# Mutations in a minibinder directed at 7-carboxy-7-deazaguanine synthase

The target is a bacterial 7-carboxy-7-deazaguanine synthase.

Target sequence: MDKLRITEIFYSLQGETKTVGLPTVFVRLTGCPLRCHYCDTPYAFYGGQSLLLEDVVHQVASYQTRYVTVTGGEPLAQPACLPLLQRLCDLNYRVSLETSGALDISNVDPRVIKIVDVKTPGSKEMARNRFGNFEYLLPHDQVKFVICDRRDYEWAKDIINRYDLISRAEVLFSPSHEQLDKQQLADWIVEDRLSVRFQLQLHKYVWGDVRGK

Starting minibinder: MTEIEFQVMFFRAMAEIEDLPNWEEVEEAFEEVFREAGEAEDDEEFEEAAEEFRQLLIDNGFEHLIP

The two are predicted to dock like this:
């Protein structure tokens, strides 16, 4: 009888990560222990509906697609997130988890592709990073930095080198929407010959800032 | 109790209430406090909801979740 508080379940295109552009069901869990400066989903902090885990799975199945992204707020703040992820994997979905990196990821089913955010100084939540999580990264996982300015960029490079992140998982840099010019970030990466993936939030260029897309 | 502590404690407590004989009443009370916290217009209103939630945790055997 596991229950989850759900902000929204919707079908759209994955806007980020290795599966960008693929039709995906999104399951957005309510709640987040962080208040990042660049957060674009503050509506997930409260509200939502309490649903049985099996009802969530049923709604996901109704879209008849292979790809599921579990996200939030912070989905790992809800204990039932773990059995949800496992259940979706058991049903042969390609499951991704988007998580803030502030909570322990060691118990996430290894079949789940973890997309772990690393909070830059520009997020105002840099102190909440759980760097011990890096020990649990698998090759199919991804580590994402949202870059707000040059300070964030230099800080992120230091973190990458300090923890040898490129050897552990795919590393993504995304410009903070409306704070950093996307061309400027791209120029920095090219000039430095930095071995990271430049990633835009595709859905924002296709639809803009529309909830449920 | 910070907003962050409130939310972490809420979800952890909610995952364990079904072990209580009166779980339906406890669930309703926790849900009401979560709604009140989300509707708080200032720090004082939030603190009222958070204090009510702290007492509900104590009354229902979840004091170990309180920092």
């Amino acid at each position: 009888m596991d229950k989850l508080r759900i902000t929204e379940i919707f079908y759209s295109l994955q806007g980020e990560t290795k599966t960008v552009g693929l039709p995906t069901v999104f399951v957005r869990l309510t709640g987040c222990p962080l208040r990042c400066h660049y957060c674009d989903t503050p509506y997930a902090f409260y509200g939502g509906q309490s649903l049985l885990l099996e009802d969530v799975v049923h709604q996901v199945a109704s879209y008849q697609t292979r790809y599921v992204t579990v996200t939030g707020g912070e989905p790992l703040a809800q204990p039932a997130c773990l059995p949800l992820l496992q259940r979706l994997c058991d049903l042969n979905y390609r499951v991704s988890l988007e998580t803030s990196g502030a909570l322990d990821i060691s118990n996430v089913d290894p079949r789940v592709i973890k997309i772990v955010d690393v909070k830059t100084p520009g997020s105002k939540e840099m102190a909440r990073n759980r760097f011990g999580n890096f020990e649990y990264l698998l090759p199919h996982d991804q580590v994402k930095f949202v870059i707000c300015d040059r300070r964030d960029y230099e800080w992120a490079k230091d973190i990458i080198n300090r923890y040898d992140l490129i050897s552990r998982a795919e590393v993504l840099f995304s410009p903070s929407h409306e704070q950093l010019d996307k061309q400027q970030l791209a120029d920095w990466i090219v000039e430095d010959r930095l071995s990271v993936r430049f990633q835009l939030q595709l859905h924002k260029y296709v639809w803009g800032d529309v909830r449920g897309k | 109790m910070t907003e962050i502590e409130f939310q972490v404690m809420f979800f952890r407590a909610m995952a364990e209430i079904e072990d209580l004989p009166n779980w339906e009443e406890v669930e309703e009370a926790f849900e009401e406090v979560f709604r009140e916290a989300g509707e708080a217009e200032d720090d004082e209103e939030f603190e009222e909801a958070a204090e009510e939630f702290r007492q509900l945790l104590i009354d229902n055997g979840f004091e170990h979740l309180i920092p």

All structures and binding outcomes described here are computed, and none has been tested by experiment.

## p.Glu27Met/p.Phe34Met

This mutant scores below the starting design, which is retained. In the binder's second helix, Glu27 originally forms a salt bridge with target Lys3, and Phe34 rests against target Arg5, Thr30 and Tyr46. Methionine supplies neither the charge nor the flat ring, so either loss may matter, but the mutant cannot be placed reliably on the target.

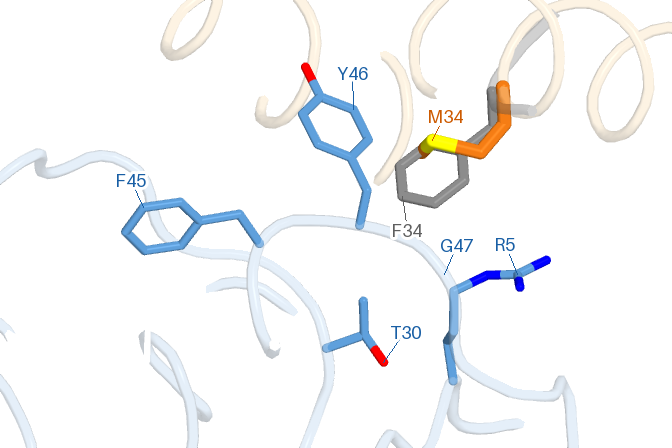
The p.Phe34Met site, overlaid on the earlier pose near target Arg5, Thr30 and Tyr46, with the old side chain gray, the new one orange and target residues blue. Only one of the repeated predictions is pictured each time, with dashes for its possible hydrogen bonds; the text follows the consensus of the predictions, so the two can differ.

## p.Glu3His/p.Ile4Leu/p.Asp42Thr

Predicted binding is greatly improved, and this mutant becomes the best design so far. In the first helix, His3 trades the glutamate's salt bridge with target Arg35 for a hydrogen bond and packing, keeps its hold on Tyr46 and adds Pro33. Leu4 retains target Pro33 and also reaches Leu103, while binder Val8 gains target Ala77 and Leu103. Loop position 42 makes no lasting contact, and binder Glu27 loses its salt bridge. Broader hydrophobic packing plausibly explains the gain, although no mutation is isolated.

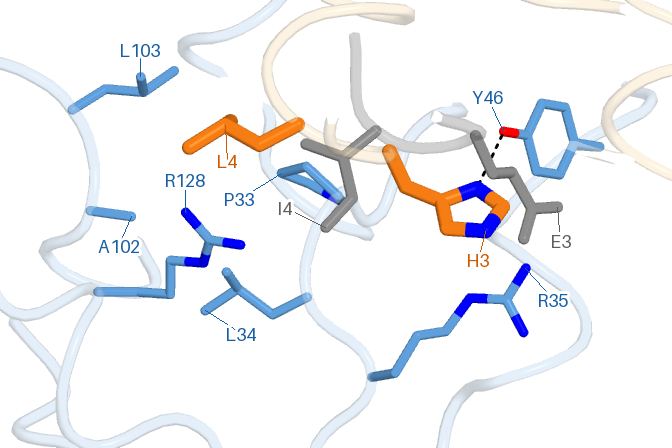
The p.Ile4Leu and p.Glu3His sites with target Pro33, Arg35, Tyr46 and Leu103.

## p.Phe11Leu/p.Glu31Asn/p.Phe34Arg

The result is a large predicted loss, with no dependable model of the complex. All three original residues meet target Arg5: Glu31 through a salt bridge, the phenylalanines through packing. Phe11, in the first helix, also covers target Thr30, Gly31, Ala77 and Gln78. Removing the rings and the acid while adding a positive charge probably makes a poor setting for that arginine.

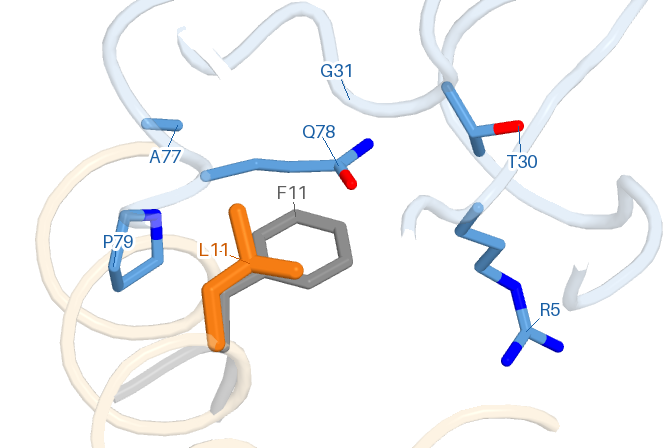
The p.Phe11Leu site, overlaid on the earlier pose, with target Arg5, Thr30, Ala77 and Gln78.

## p.Leu4Ala/p.Ala15Leu

This pair ranks far worse than the best design so far. Ala4 still meets target Pro33 but loses Leu103, and binder Val8 loses target Ala77 and Leu103. Further along the helix, Leu15 contacts target Pro79 just as alanine does. The short side chain at position 4 appears to leave the hydrophobic patch underfilled.

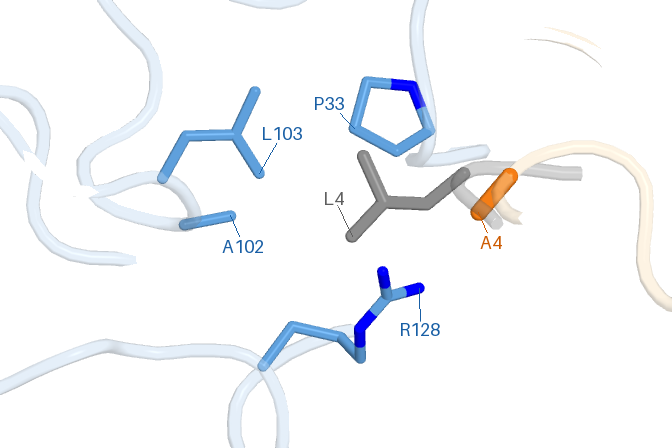
The p.Leu4Ala site with target Pro33, Ala102 and Leu103.

## p.Gln7Asp/p.Glu24Gln

Predicted binding is stronger, and both mutations are carried forward. Gln7, in the first helix, lies against target Gly31 and Tyr46 and hydrogen-bonds to the backbone of Cys32 and Phe45. Asp7 keeps only the Cys32 bond, while position 24 in the second helix has no persistent partner in either form. A short carboxylate is a good acceptor for a backbone amide, but the thinner set of contacts does not itself explain the gain.

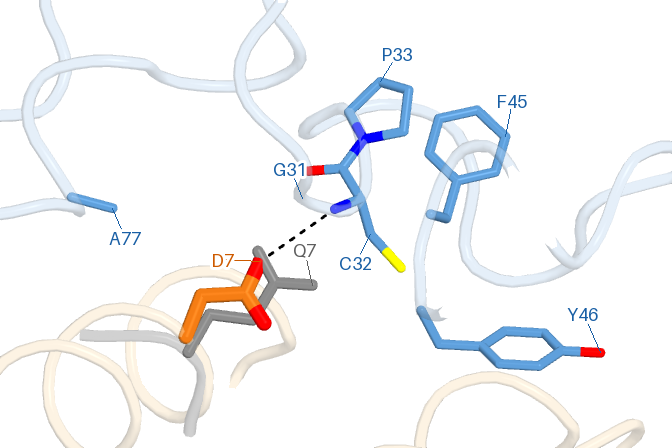
The p.Gln7Asp site with target Gly31, Cys32, Phe45 and Tyr46.

## p.Asp7Leu/p.Val8Met/p.Phe34Gln

Here predicted binding is sharply reduced. Leu7 lies along target Gly31, Cys32 and Pro33 but cannot make the aspartate's hydrogen bond. Met8 keeps target Ala77 and loses Leu103. Gln34 keeps target Tyr46 and bonds to the Gly47 backbone, but gives up Arg5 and Thr30. Binder Thr2 also loses target Arg128. The new contacts, including added packing by binder His3 and Glu31, seem a poor exchange.

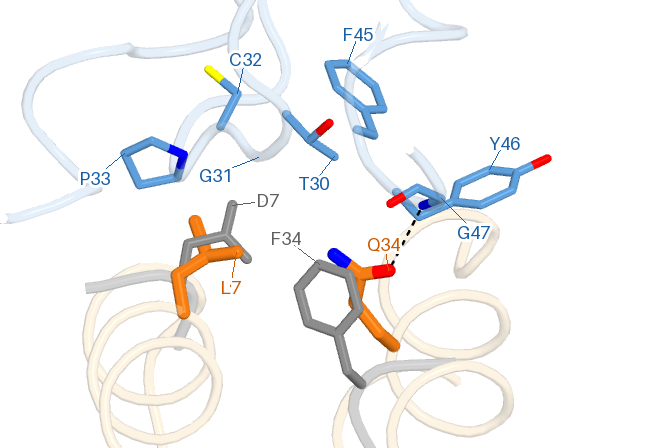
The p.Phe34Gln and p.Asp7Leu sites with target Thr30, Cys32, Tyr46 and Gly47.

## p.Arg12Asp/p.Gly38Tyr

The mutant scores far below the best design so far and has no trustworthy binding position. Beforehand, Arg12 in the first helix only grazes target Pro79, and Gly38 in the second only grazes Tyr46. A ring may not fit where glycine sits, though the charge reversal could also contribute.

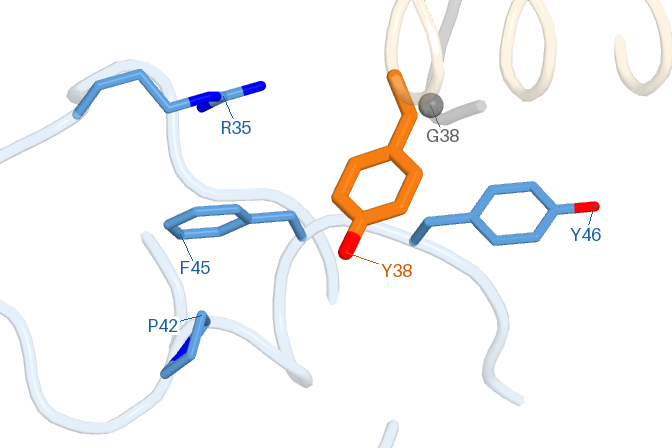
The p.Gly38Tyr site with target Arg35, Phe45 and Tyr46.

## p.Glu41Lys/p.Glu63Ser

Predicted binding is essentially unchanged, and the mutations are not kept. Both positions lie in binder loops without sustained target contact before or after, which may explain why their charges matter little.

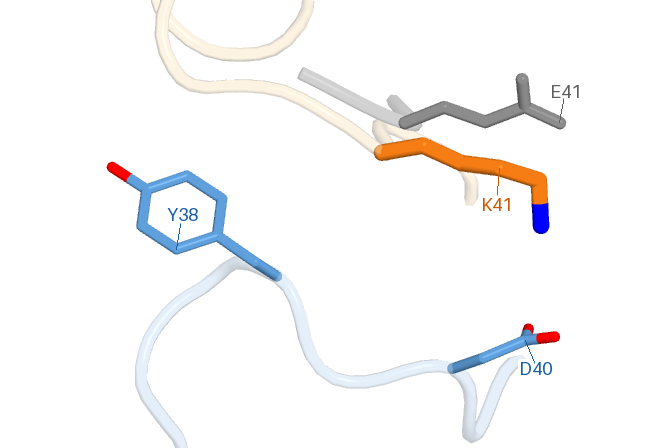
The p.Glu41Lys site with target Tyr38 and Asp40.

## p.Leu4Phe/p.Asp43Met

This combination ranks worse. In the best design so far, Leu4 sits against target Glu74 and Leu103. Phe4 instead meets target Pro33, Leu34 and Arg128, with a main-chain hydrogen bond to Pro33. Binder His3 and Asp7 gain contacts, but Thr2 loses target Arg128 and Val8 loses Ala77 and Leu103. Position 43, in the third helix, stays uninvolved. The larger ring may draw the first helix away from the hydrophobic patch.

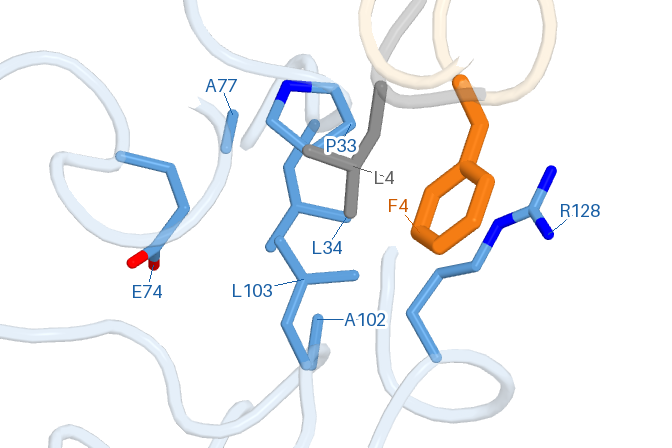
The p.Leu4Phe site with target Pro33, Leu34, Leu103 and Arg128.

## p.His3Gln/p.Glu39Phe

Predicted binding is much weaker, and the mutant's placement is uncertain. In the best design so far, His3 only brushes target Cys32, while Glu39 at the end of the second helix leans on target Tyr46. Crowding by phenylalanine is possible, but these modest contacts do not account for so large an effect.

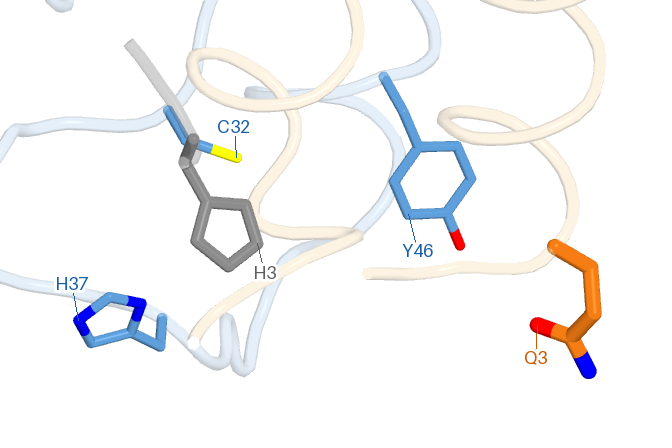
The p.His3Gln site, overlaid on the earlier pose, with target Cys32, His37 and Tyr46.

## p.Gly38Phe/p.Glu41Leu

A large predicted loss follows, with no reliable binding arrangement. Loop residue Glu41 has no regular partner to lose, whereas Gly38 lies close to target Tyr46. Both aromatic replacements of this glycine accompany large losses, suggesting limited room, although neither is tested alone.

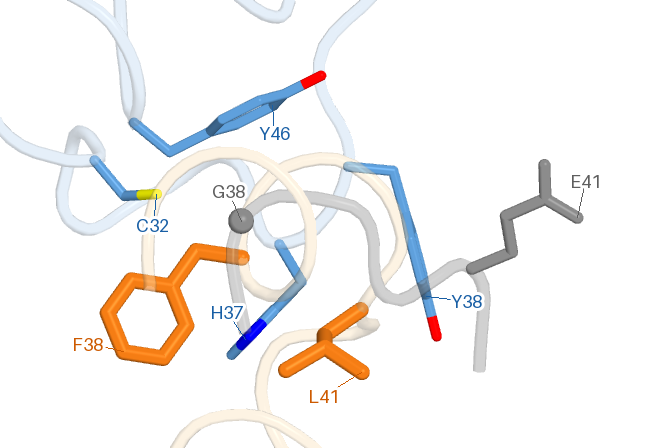
The p.Gly38Phe and p.Glu41Leu sites, overlaid on the earlier pose, with target His37, Tyr38 and Tyr46.

## p.Leu4Val/p.Glu39Ala

The pair scores below the best design so far. Val4 preserves the leucine's contacts with target Glu74 and Leu103, but Ala39 scarcely reaches target Tyr46, and binder Glu18 loses its salt bridge with target Lys3. Valine may fill the patch less completely, or the other losses may be responsible.

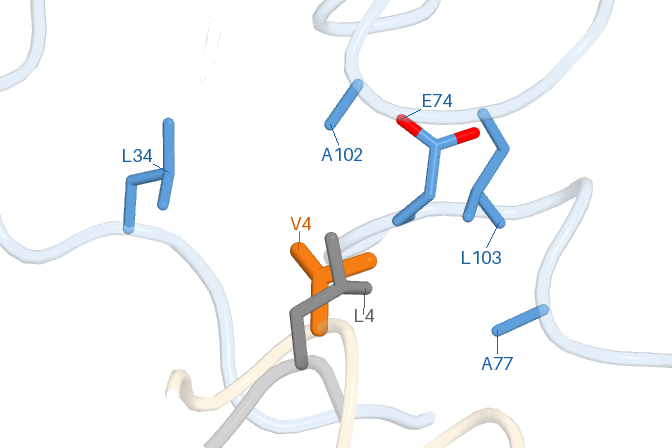
The p.Leu4Val site with target Leu34, Glu74 and Leu103.

## p.Phe10Arg/p.Ala40Leu/p.Glu41Lys

Predicted binding is greatly reduced, and no convincing complex emerges. Phe10, in the first helix, makes only glancing contact with target Arg5, and loop positions 40 and 41 make none consistently. An arginine near Arg5 could be repelled, or removing the ring could disturb the binder's own packing.

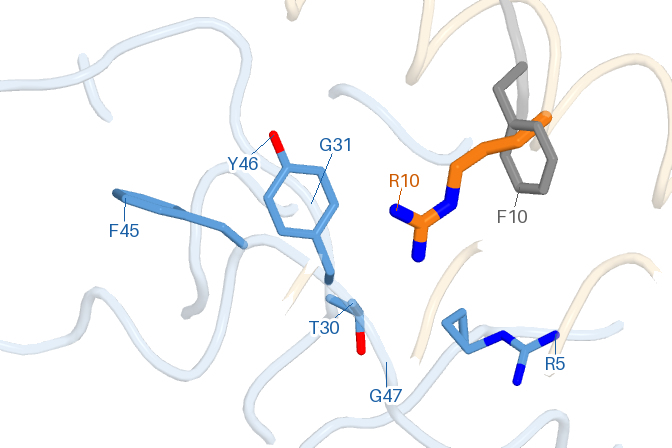
The p.Phe10Arg site with target Arg5, Thr30 and Tyr46.

## p.Phe10Ala/p.Glu41Gln

This mutant ranks far worse and also lacks a credible placement. Alanine adds no charge near target Arg5, so repulsion cannot be the common explanation at binder position 10. Since position 41 is peripheral, the missing ring is the likelier cause, perhaps because it supports the binding helices.

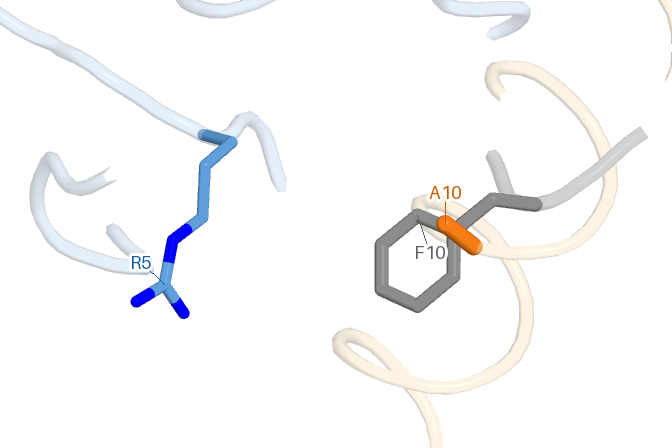
The p.Phe10Ala site with target Arg5.

## p.Phe10Arg/p.Arg12Tyr

The outcome is a large predicted loss, with the complex unresolved. The original side chains only skim target Arg5 and Pro79, respectively, so direct contacts explain little. Every mutant lacking Phe10 fares badly, consistent with a structural role, though each carries other mutations.

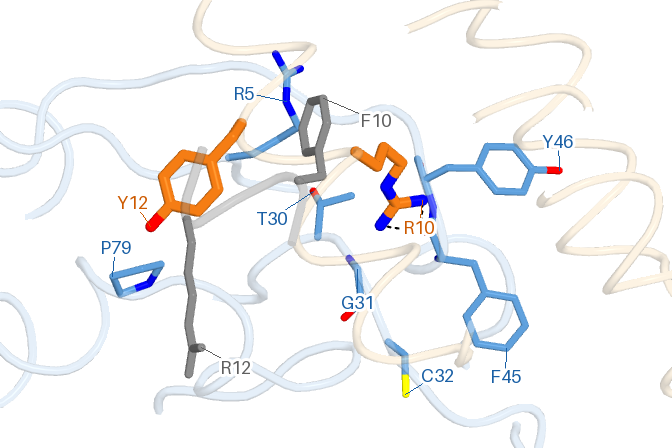
The p.Phe10Arg and p.Arg12Tyr sites with target Arg5, Thr30 and Pro79.

## p.Glu41Lys/p.Phe53Leu

Predicted binding is improved, and both mutations are kept. Neither loop position 41 nor position 53 in the third helix contacts the target consistently, before or after. Binder His3 settles against target Cys32, while binder Glu39 leaves target Tyr46. Because Lys41 also appears in a neutral mutant, Leu53 may be acting through the binder's internal packing, but it is not isolated and the contacts give no clear explanation.

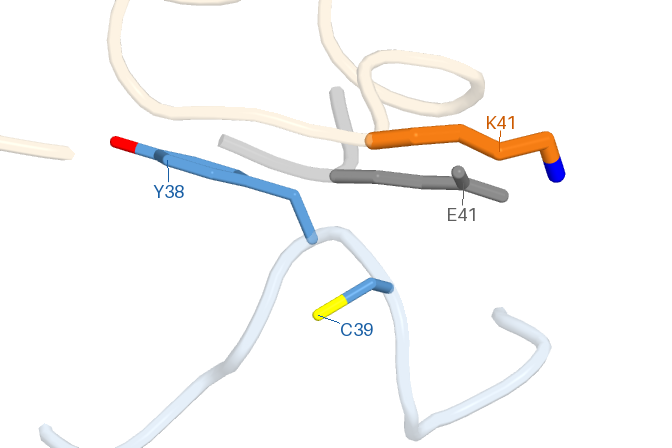
The p.Glu41Lys site with target Tyr38 and Cys39.

## The resulting design

The best design overall carries p.Glu3His/p.Ile4Leu/p.Gln7Asp/p.Glu24Gln/p.Glu41Lys/p.Asp42Thr/p.Phe53Leu. It ranks far better than the starting design, and its interface is predicted with confidence.

Final sequence: MTHLEFDVMFFRAMAEIEDLPNWQEVEEAFEEVFREAGEAKTDEEFEEAAEELRQLLIDNGFEHLIP

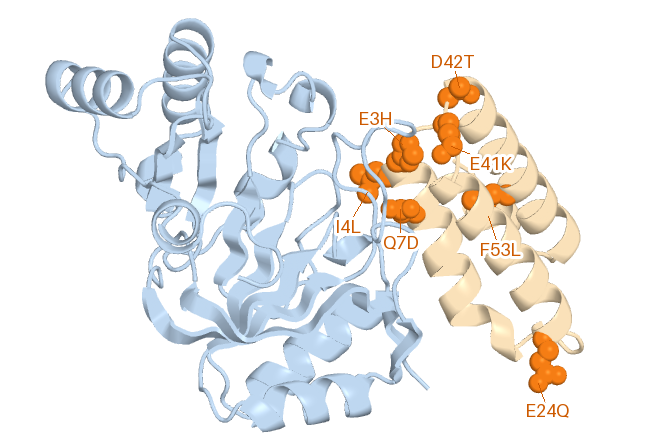
The whole final complex, with the target pale blue, the binder pale orange and side chains that differ from the start as orange spheres.

## What the predictions favor

The binder's first helix carries most of the interface. The predictions favor medium-sized aliphatic side chains around target Leu103: Leu4, which also meets target Leu34 and Glu74, and Val8, which also meets Ala77. At target Cys32 they favor His3 for packing and the short, polar Asp7 for a backbone hydrogen bond. Binder Ala15 is sufficient against target Pro79.

Target Arg5 is best served by aromatic rings and an acid. Binder Phe11 spans target Arg5, Ala77 and Gln78, Phe34 spans Arg5, Thr30 and Tyr46, and Glu31 supplies the salt bridge. Binder Glu18 similarly pairs with target Lys3.

Because the mutations come in groups, the cautions are inferences. The predictions disfavor smaller or aromatic residues at binder position 4, a hydrophobic residue at 7, rings at 38, and replacement of the phenylalanines at 11 and 34. They also favor keeping Phe10, despite its slight contact with the target.